# Designing a nanobody against ribonuclease P protein

The target is the ribonuclease P protein component from Planctomycetota: MNSNRFPKSARLLKSDEFDRVFRRRCVVSDDLLVLHAERGLAEETRMGLVVSRKCGNAVVRNRWKRILREAFRLVRSELPQGLDLVIVPRRNGKPGAIPSLVAAQSSLSELVKRAAKKLASASK

The starting nanobody, numbered sequentially along its chain: QVQLVESGGGLVQPRGSLRLSCAASGFEFSWRYMSWYRQAPGKEREMVSTINTDGTRTNYSDSVKGRFTISRDNAKNTVYLHMNSLKPEDTAVYYCNARGRRNSPWGQGTQVTVSS

This is the structural model for those sequences.
Amino acid sequence: MNSNRFPKSARLLKSDEFDRVFRRRCVVSDDLLVLHAERGLAEETRMGLVVSRKCGNAVVRNRWKRILREAFRLVRSELPQGLDLVIVPRRNGKPGAIPSLVAAQSSLSELVKRAAKKLASASK
Amino acid sequence: QVQLVESGGGLVQPRGSLRLSCAASGFEFSWRYMSWYRQAPGKEREMVSTINTDGTRTNYSDSVKGRFTISRDNAKNTVYLHMNSLKPEDTAVYYCNARGRRNSPWGQGTQVTVSS
């Protein structure tokens, strides 16, 4: 069994799940991504994507989605557990501005760690 | 390197109580769900209880629900199992571990023996 698969249980699918994360107002960002976070109800950290039309045409948006899903799949076993994440690519105008898989992995890993720290501090 | 050290086991009479402790190191304890497991002679290791990262949500197997309480102290990197109303069938070696960690080693465990 491939432990790095991206199962349906690790995705945010419903609009109310996205809304709950946004309402927490826990936000971190870097040059590539804006990441929103909230404590989830499941043991696995889950993620959803918001890739707006401002990111590009359908081809560019689908490339963003593929790279981010693969990056998350590769790093999720090393991330803090029990979070719900919404990941938003930063707006670029240029084709080919989409990051490499390695860059996406690094960005996600660092942003999730920062978000977990913010959530832990706020619960005090 | 990951280390898990269980303690607090012993010999106890039926309906007695024990408090187990598990000291963890070598990983980000506060990032992980933690579980207690047990293994009786000739049986497979089974999960007994699980606790989320901040201790606000817990889960128990049917065989211990209402009798055992899991808790954690993230400042001490320690997870606890408070066992009440002990029965002979609770006799086992008890282990803790982090959930979902690849290649996480087991500790030596702590023996709980409930005599009759």

All structures and binding changes here come from computational prediction, not from the lab.

## Step 1: Asp54Phe

Problem: The starting design is our first parent sequence, the best design so far. Its CDR2 residue Asp54 forms a salt bridge with target Arg39. Is Asp54Phe worth keeping?

Solution: Yes, predicted binding improves, and the variant becomes the parent sequence. Phe54 lies against target Arg39, Leu83, Leu119 and Ala120. Covering this largely nonpolar patch probably repays the lost salt bridge. Binder Thr53 also gains a hydrogen bond to the target's Gln81 backbone, while Arg32 and Tyr33 lose some contacts.

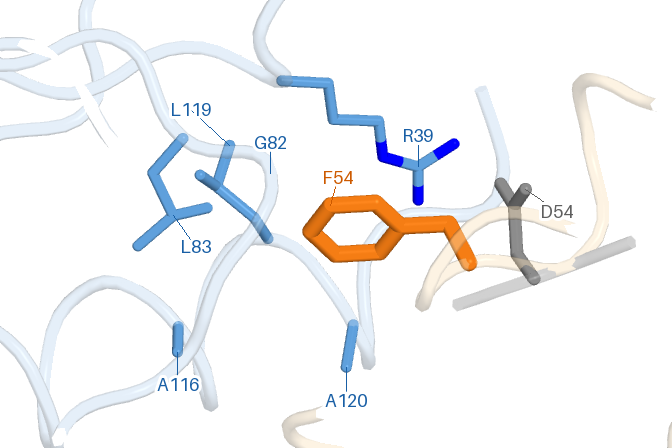
Asp54Phe near Arg39, Leu83, Leu119 and Ala120, with the old side chain gray, the new one orange and target residues blue. Dashes in these pictures mark polar contacts in a single prediction; some don't hold up in repeat predictions, and the text doesn't count them.

## Step 2: Phe54Leu

Problem: Binder Phe54 spans the target's strand residues Arg39 and Leu83 and helix residues Leu119 and Ala120. Should Phe54Leu bind worse than the parent sequence?

Solution: Yes, it is predicted to bind worse. Leu54 reaches only Arg39. Leucine is nonpolar too, but it seems too small to bridge the patch.

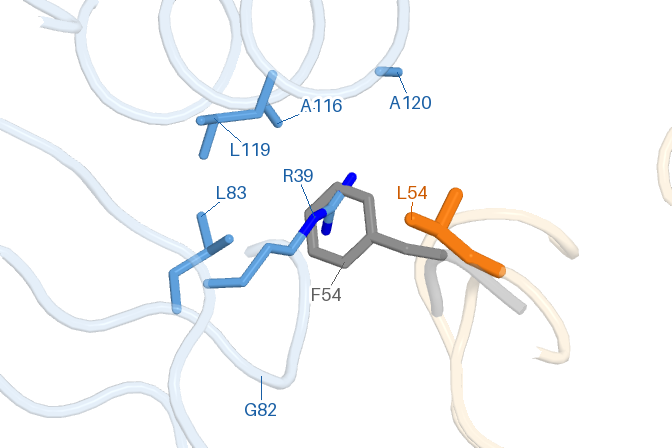
Phe54Leu beside target Arg39, Leu83, Leu119 and Ala120.

## Step 3: Trp31Leu

Problem: In CDR1, Trp31 rests against target Leu79, Pro80 and Lys113, and its backbone hydrogen-bonds to that of Gln81. Does Trp31Leu undermine what the parent sequence does well?

Solution: Yes, predicted binding falls sharply, and the variant cannot be placed reliably on the target. A broad ring may be needed to cover the proline and the lysine's hydrocarbon stem.

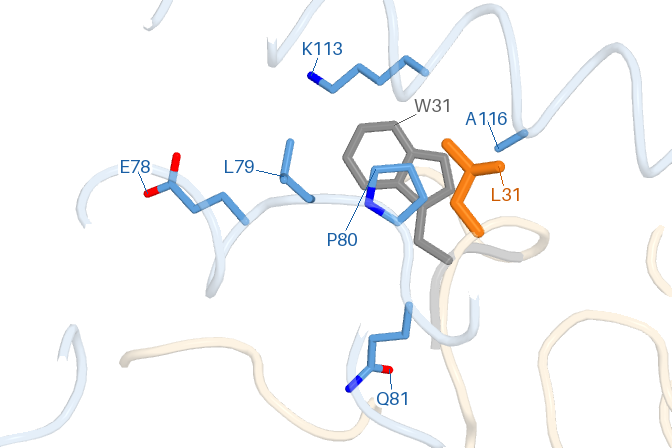
Trp31Leu among target Leu79, Pro80, Gln81 and Lys113.

## Step 4: Arg32Tyr

Problem: CDR1 residue Arg32 hydrogen-bonds to the backbone of target Ser77, in a helix, and leans on Gln81. Is Arg32Tyr a gain or a loss?

Solution: A large predicted loss. Tyr32 still meets Gln81 but drops the Ser77 bond, and neighboring contacts with Gln81 rearrange. Arginine's long, flexible hydrogen-bond donor probably reaches a carbonyl that the stiff ring cannot.

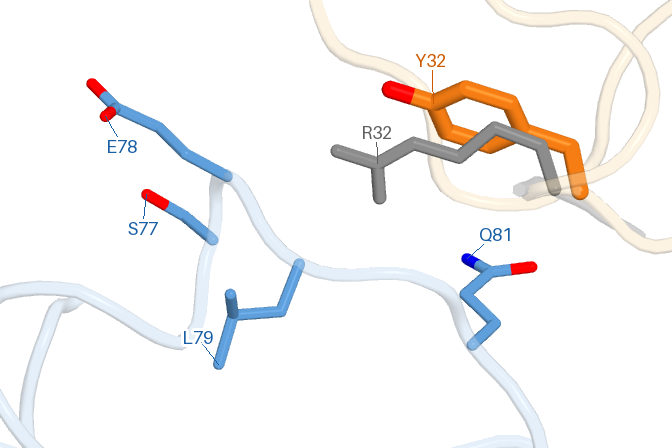
Arg32Tyr near target Ser77 and Gln81.

## Step 5: Phe54Tyr

Problem: Phe54Tyr adds a hydroxyl to the binder ring that covers target Arg39, Leu83, Leu119 and Ala120. Would it be worth adopting?

Solution: No, modelled binding declines. Tyr54 retains Arg39 and Ala120 but loses both leucines. The hydroxyl is probably awkward to bury and displaces the ring.

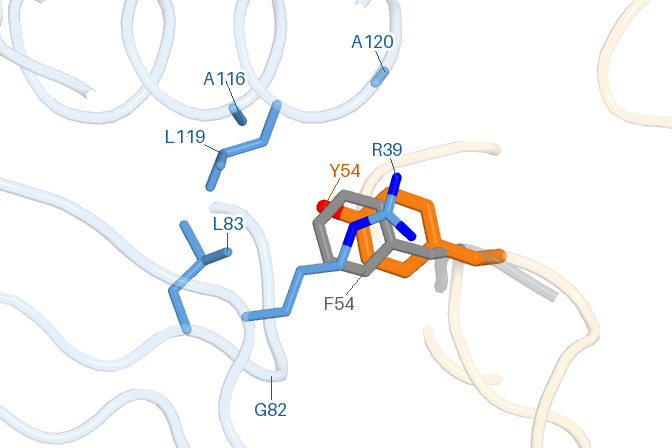
Phe54Tyr with target Arg39, Leu83, Leu119 and Ala120.

## Step 6: Tyr33Thr

Problem: Tyr33, in CDR1, hydrogen-bonds to the backbone of target Ala42 and touches Glu43 in the same loop. Should we expect Tyr33Thr to bind worse?

Solution: No, predicted binding is about the same, and the parent sequence stays. Thr33 keeps the Glu43 contact, and its backbone bonds to Gln81. Other contacts come and go, perhaps canceling out. The Ala42 bond appears dispensable.

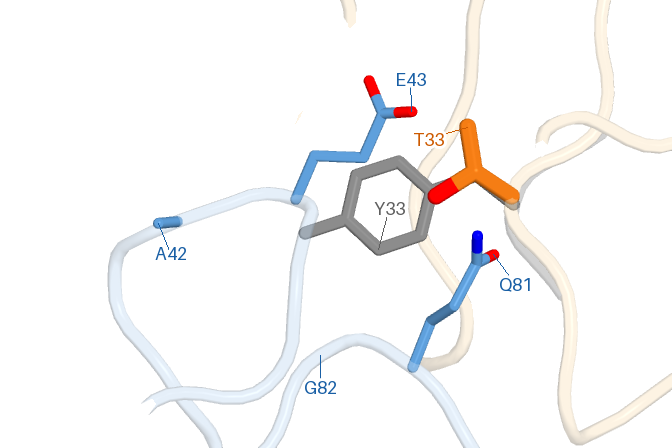
Tyr33Thr beside target Ala42, Glu43 and Gln81.

## Step 7: Trp31Phe and Tyr33Phe

Problem: Binder Trp31 meets target Leu79, Pro80, Gln81 and Lys113, while Tyr33 meets Ala42 and Glu43. Does combining Trp31Phe with Tyr33Phe undermine the parent sequence?

Solution: No, the pair is predicted to build on it, and both swaps carry forward. Phe31 preserves the tryptophan's contacts. Phe33 gives up the Ala42 bond but settles against Glu43, Gln81 and Gly82. Its backbone bonds to Gln81, as does that of binder Arg99. A closer fit around this loop may explain the gain, though neither swap can be credited alone.

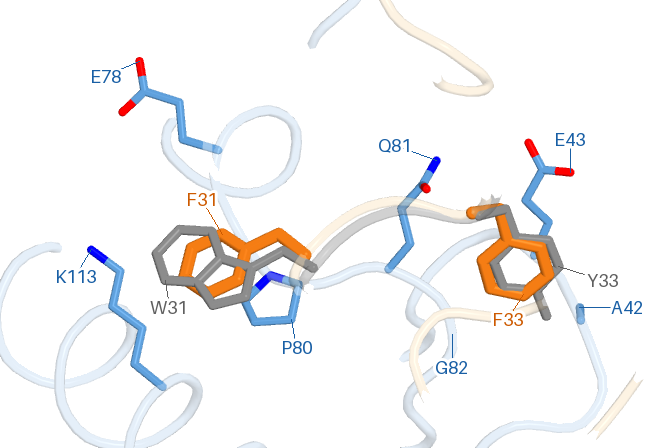
Trp31Phe and Tyr33Phe around target Glu43, Pro80, Gln81, Gly82 and Lys113.

## Step 8: Phe54Ile

Problem: Phe54Ile puts a branched aliphatic side chain where the binder's ring contacts target Arg39, Leu83, Leu119 and Ala120. Gain or loss?

Solution: A heavy predicted loss, with no dependable binding geometry. Like leucine, isoleucine probably lacks the ring's reach, and branching near the backbone may make the fit harder still.

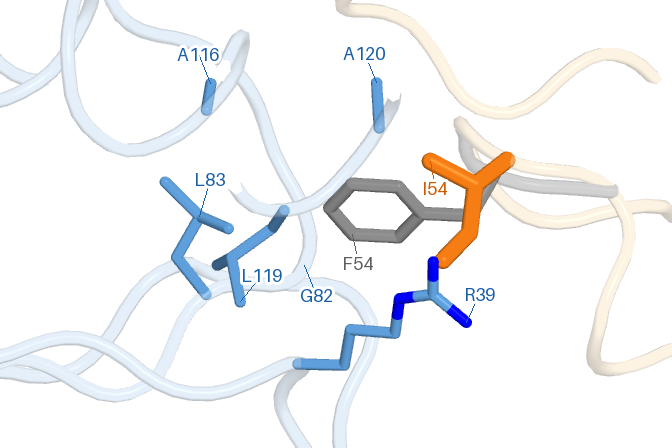
Phe54Ile laid onto the earlier design's pose, near target Arg39, Leu83, Leu119 and Ala120.

## Step 9: Thr53Tyr

Problem: CDR2 residue Thr53 touches target Gln81 and hydrogen-bonds to its backbone. Is Thr53Tyr worth keeping?

Solution: No, expected binding drops steeply, and the complex cannot be modelled with confidence. There are no trustworthy new contacts to inspect, but the large ring may crowd the target's loop.

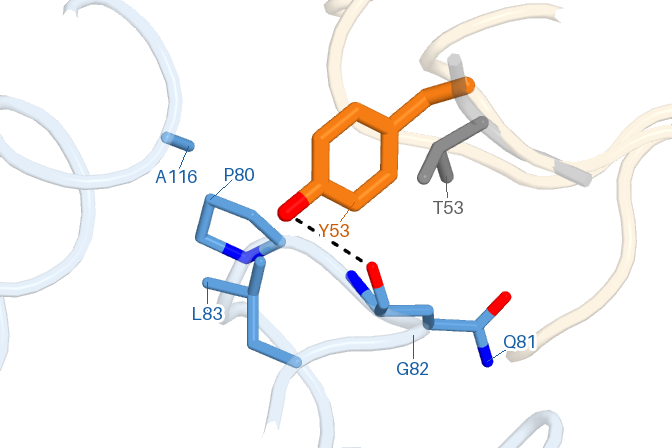
Thr53Tyr near target Pro80, Gln81, Gly82 and Leu83.

## Step 10: Arg32Thr

Problem: Binder Arg32 extends past target Gln81, touching it, to bond with the Ser77 backbone. Should Arg32Thr bind worse than the parent sequence?

Solution: Yes, far worse in the prediction, which finds no reliable placement. Threonine can donate a hydrogen bond but is probably too short for this one. Together with the tyrosine result, this suggests that arginine's reach, and perhaps its charge, matters.

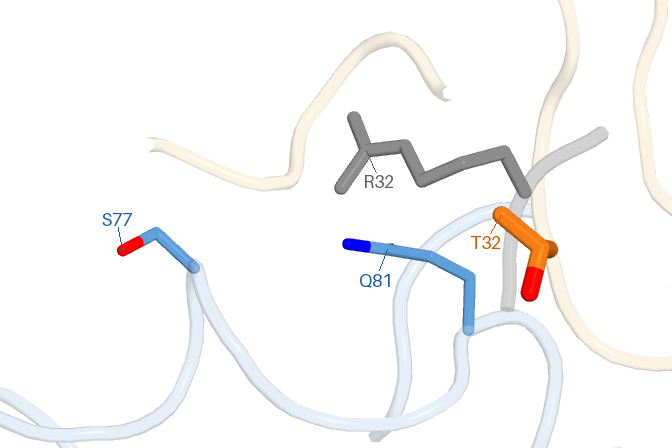
Arg32Thr with target Ser77 and Gln81.

## Step 11: Phe31Ile

Problem: Binder Phe31 lies against target Leu79, Pro80 and Lys113, with a backbone bond to Gln81. Does Phe31Ile weaken the design?

Solution: Yes, predicted binding suffers badly. Ile31 keeps Pro80 and the backbone bond but loses Leu79 and Lys113, and binder Arg32 slips off Gln81. An aromatic face seems necessary to span the target's loop and the neighboring helix.

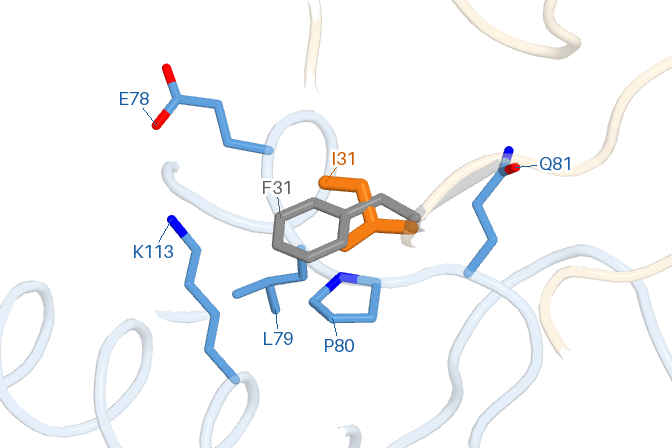
Phe31Ile among target Leu79, Pro80, Gln81 and Lys113.

## Step 12: Phe33Leu

Problem: Binder Phe33 contacts target Glu43, Gln81 and Gly82, and its backbone bonds to Gln81. Is Phe33Leu a gain or a loss?

Solution: A large computed loss. Leu33 holds only Glu43, and the backbone bonds from binder positions 33 and 99 to Gln81 disappear. Since threonine matched tyrosine earlier and made the backbone bond, the trouble may be leucine's shape rather than simply a missing ring.

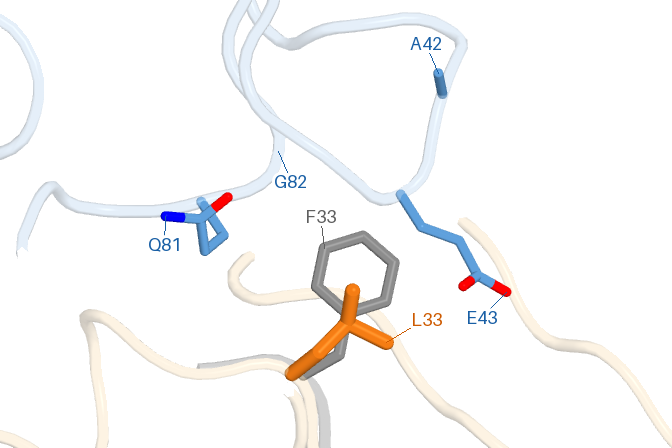
Phe33Leu beside target Glu43, Gln81 and Gly82.

## Step 13: Phe31Leu and Arg99Lys

Problem: Binder Phe31 meets target Leu79, Pro80, Gln81 and Lys113. In CDR3, Arg99 forms a salt bridge with target Glu43 and a backbone bond to Gln81. Are Phe31Leu and Arg99Lys worth adopting together?

Solution: No, predicted binding is far poorer, and no credible arrangement emerges. Leucine at 31 fared badly in step 3 and could account for this by itself. Lysine preserves the positive charge, but its own effect remains unknown.

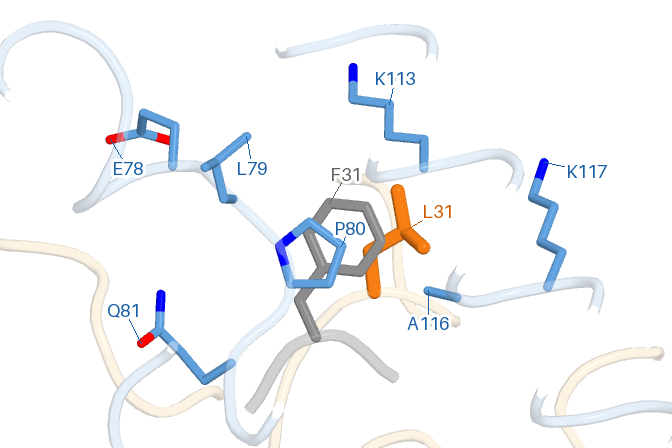
Phe31Leu near target Leu79, Pro80, Gln81 and Lys113.

## Step 14: Gly100Ser

Problem: Gly100, in CDR3, only grazes target Glu43 and Gln81. Should Gly100Ser be expected to bind worse?

Solution: Yes, modelled binding is weaker, even though Ser100 adds a hydrogen bond to Glu43. The contacts do not explain this. Glycine may allow a backbone shape that other residues resist.

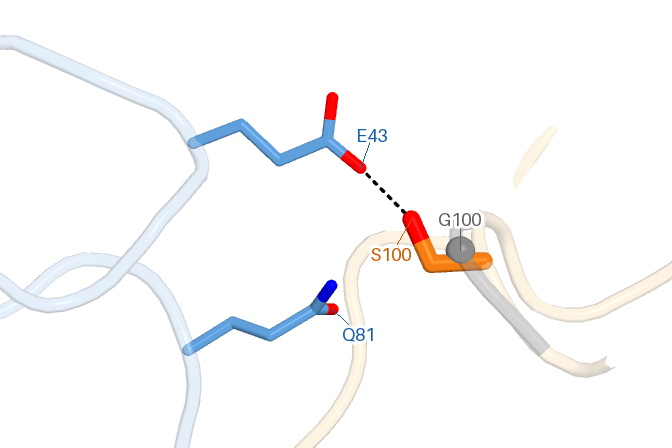
Gly100Ser next to target Glu43 and Gln81.

## Step 15: Thr53Ile

Problem: Binder Thr53 sits against target Gln81 and hydrogen-bonds to its backbone. Does Thr53Ile undermine the parent sequence?

Solution: No, predicted binding improves, and this variant is the new parent sequence. Ile53 stays against Gln81 without the hydrogen bond. No new contact accounts for the gain, but isoleucine keeps threonine's branching and may bury more nonpolar surface without tyrosine's bulk.

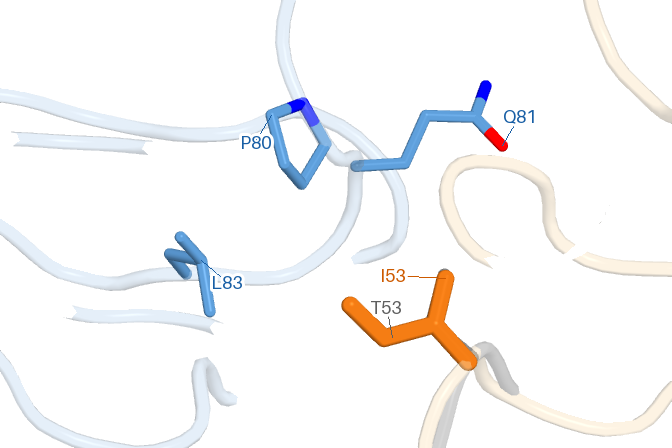
Thr53Ile near target Pro80, Gln81 and Leu83.

## Step 16: Phe54Asn

Problem: Phe54Asn places a small polar amide where the binder covers target Arg39, Leu83, Leu119 and Ala120. Is this a gain or a loss?

Solution: A severe predicted loss. Asn54 merely brushes Arg39, and a new bond from binder Arg32 to the target's Leu79 backbone does not compensate. Asparagine offers neither the ring's surface nor aspartate's charge, which probably leaves little to hold this patch.

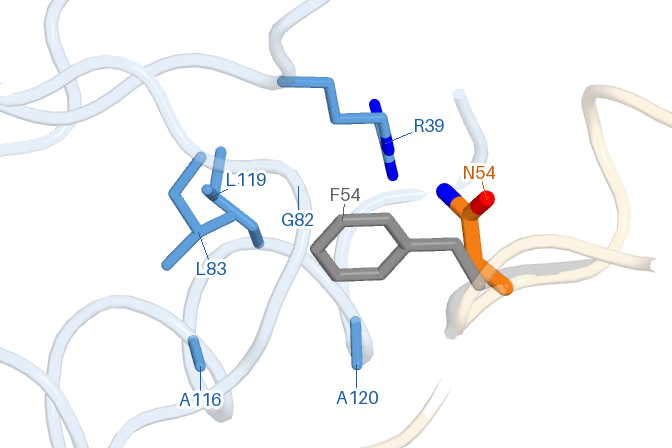
Phe54Asn beside target Arg39, Leu83, Leu119 and Ala120.

## Step 17: Gly100Leu

Problem: Binder Gly100 makes only slight contact with target Glu43 and Gln81. Would Gly100Leu be worth keeping?

Solution: No, predicted binding declines. Leu100 finds no lasting contact with the target. With both a polar and a nonpolar replacement losing ground, glycine's value may lie in shaping CDR3.

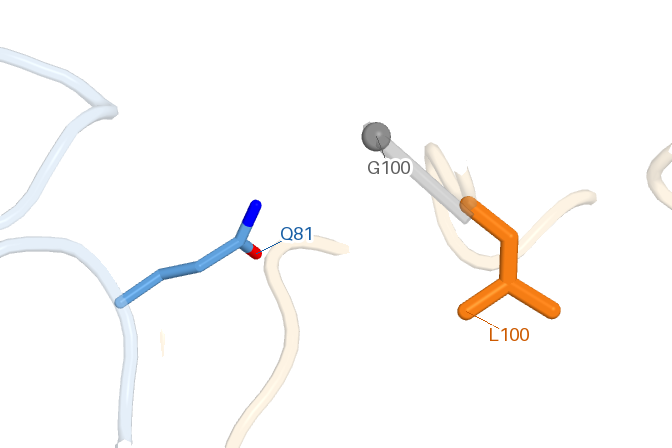
Gly100Leu near target Gln81.

## Step 18: Phe31Leu and Phe33Ile

Problem: Binder Phe31 rests on target Leu79, Pro80 and Lys113, and Phe33 on Glu43, Gln81 and Gly82. Both bond to Gln81 through their backbones. Should Phe31Leu with Phe33Ile bind worse?

Solution: Yes, much worse by prediction. The backbone bonds survive, but Leu31 loses Leu79 and Lys113, and Ile33 loses Gly82. Binder Ile53 and Arg99 also stop packing against Gln81 and Glu43, respectively. The interface probably loosens overall, though the blame cannot be divided between the swaps.

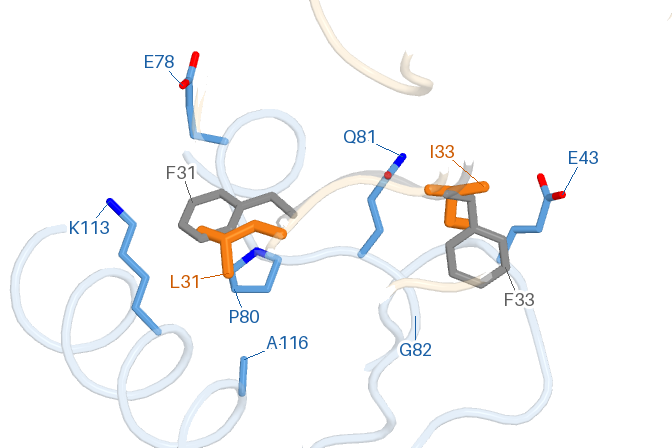
Phe31Leu and Phe33Ile around target Glu43, Pro80, Gln81, Gly82 and Lys113.

## What this target wants from a binder

The best design comes from step 15 and carries Trp31Phe, Tyr33Phe, Thr53Ile and Asp54Phe. Its interface is confidently modelled, and it is predicted to bind far better than the starting nanobody.

Its sequence is: QVQLVESGGGLVQPRGSLRLSCAASGFEFSFRFMSWYRQAPGKEREMVSTINIFGTRTNYSDSVKGRFTISRDNAKNTVYLHMNSLKPEDTAVYYCNARGRRNSPWGQGTQVTVSS

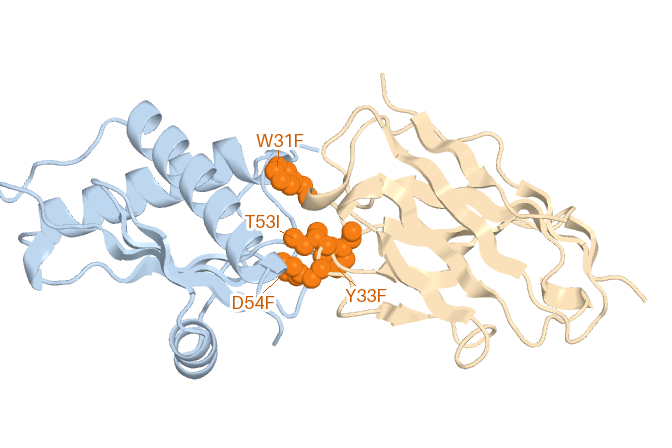
The whole final complex, with the target pale blue, the binder pale orange and side chains that differ from the start as orange spheres.

The predictions favor a binder that surrounds the target's loop from Leu79 to Gly82, with backbone hydrogen bonds from binder positions 31, 33 and 99 to Gln81. Position 31 calls for an aromatic ring against target Leu79, Pro80 and Lys113. Position 54 does best with phenylalanine across target Arg39, Leu83, Leu119 and Ala120. Phenylalanine also suits position 33, although its benefit appears only in a paired swap.

Around these rings, the predictions favor arginine at 32 to reach the target's Ser77 backbone, a compact nonpolar isoleucine at 53, and glycine at 100. Binder Arg99 keeps its salt bridge to target Glu43 but is never tested alone.

The predictions argue against aliphatic residues at 31 or 54, polar groups at 54, leucine at 33, a bulky ring at 53, and the replacements tried for Arg32 and Gly100. On this surface, well-fitted nonpolar contact can be worth more in the models than an individual salt bridge or side-chain hydrogen bond.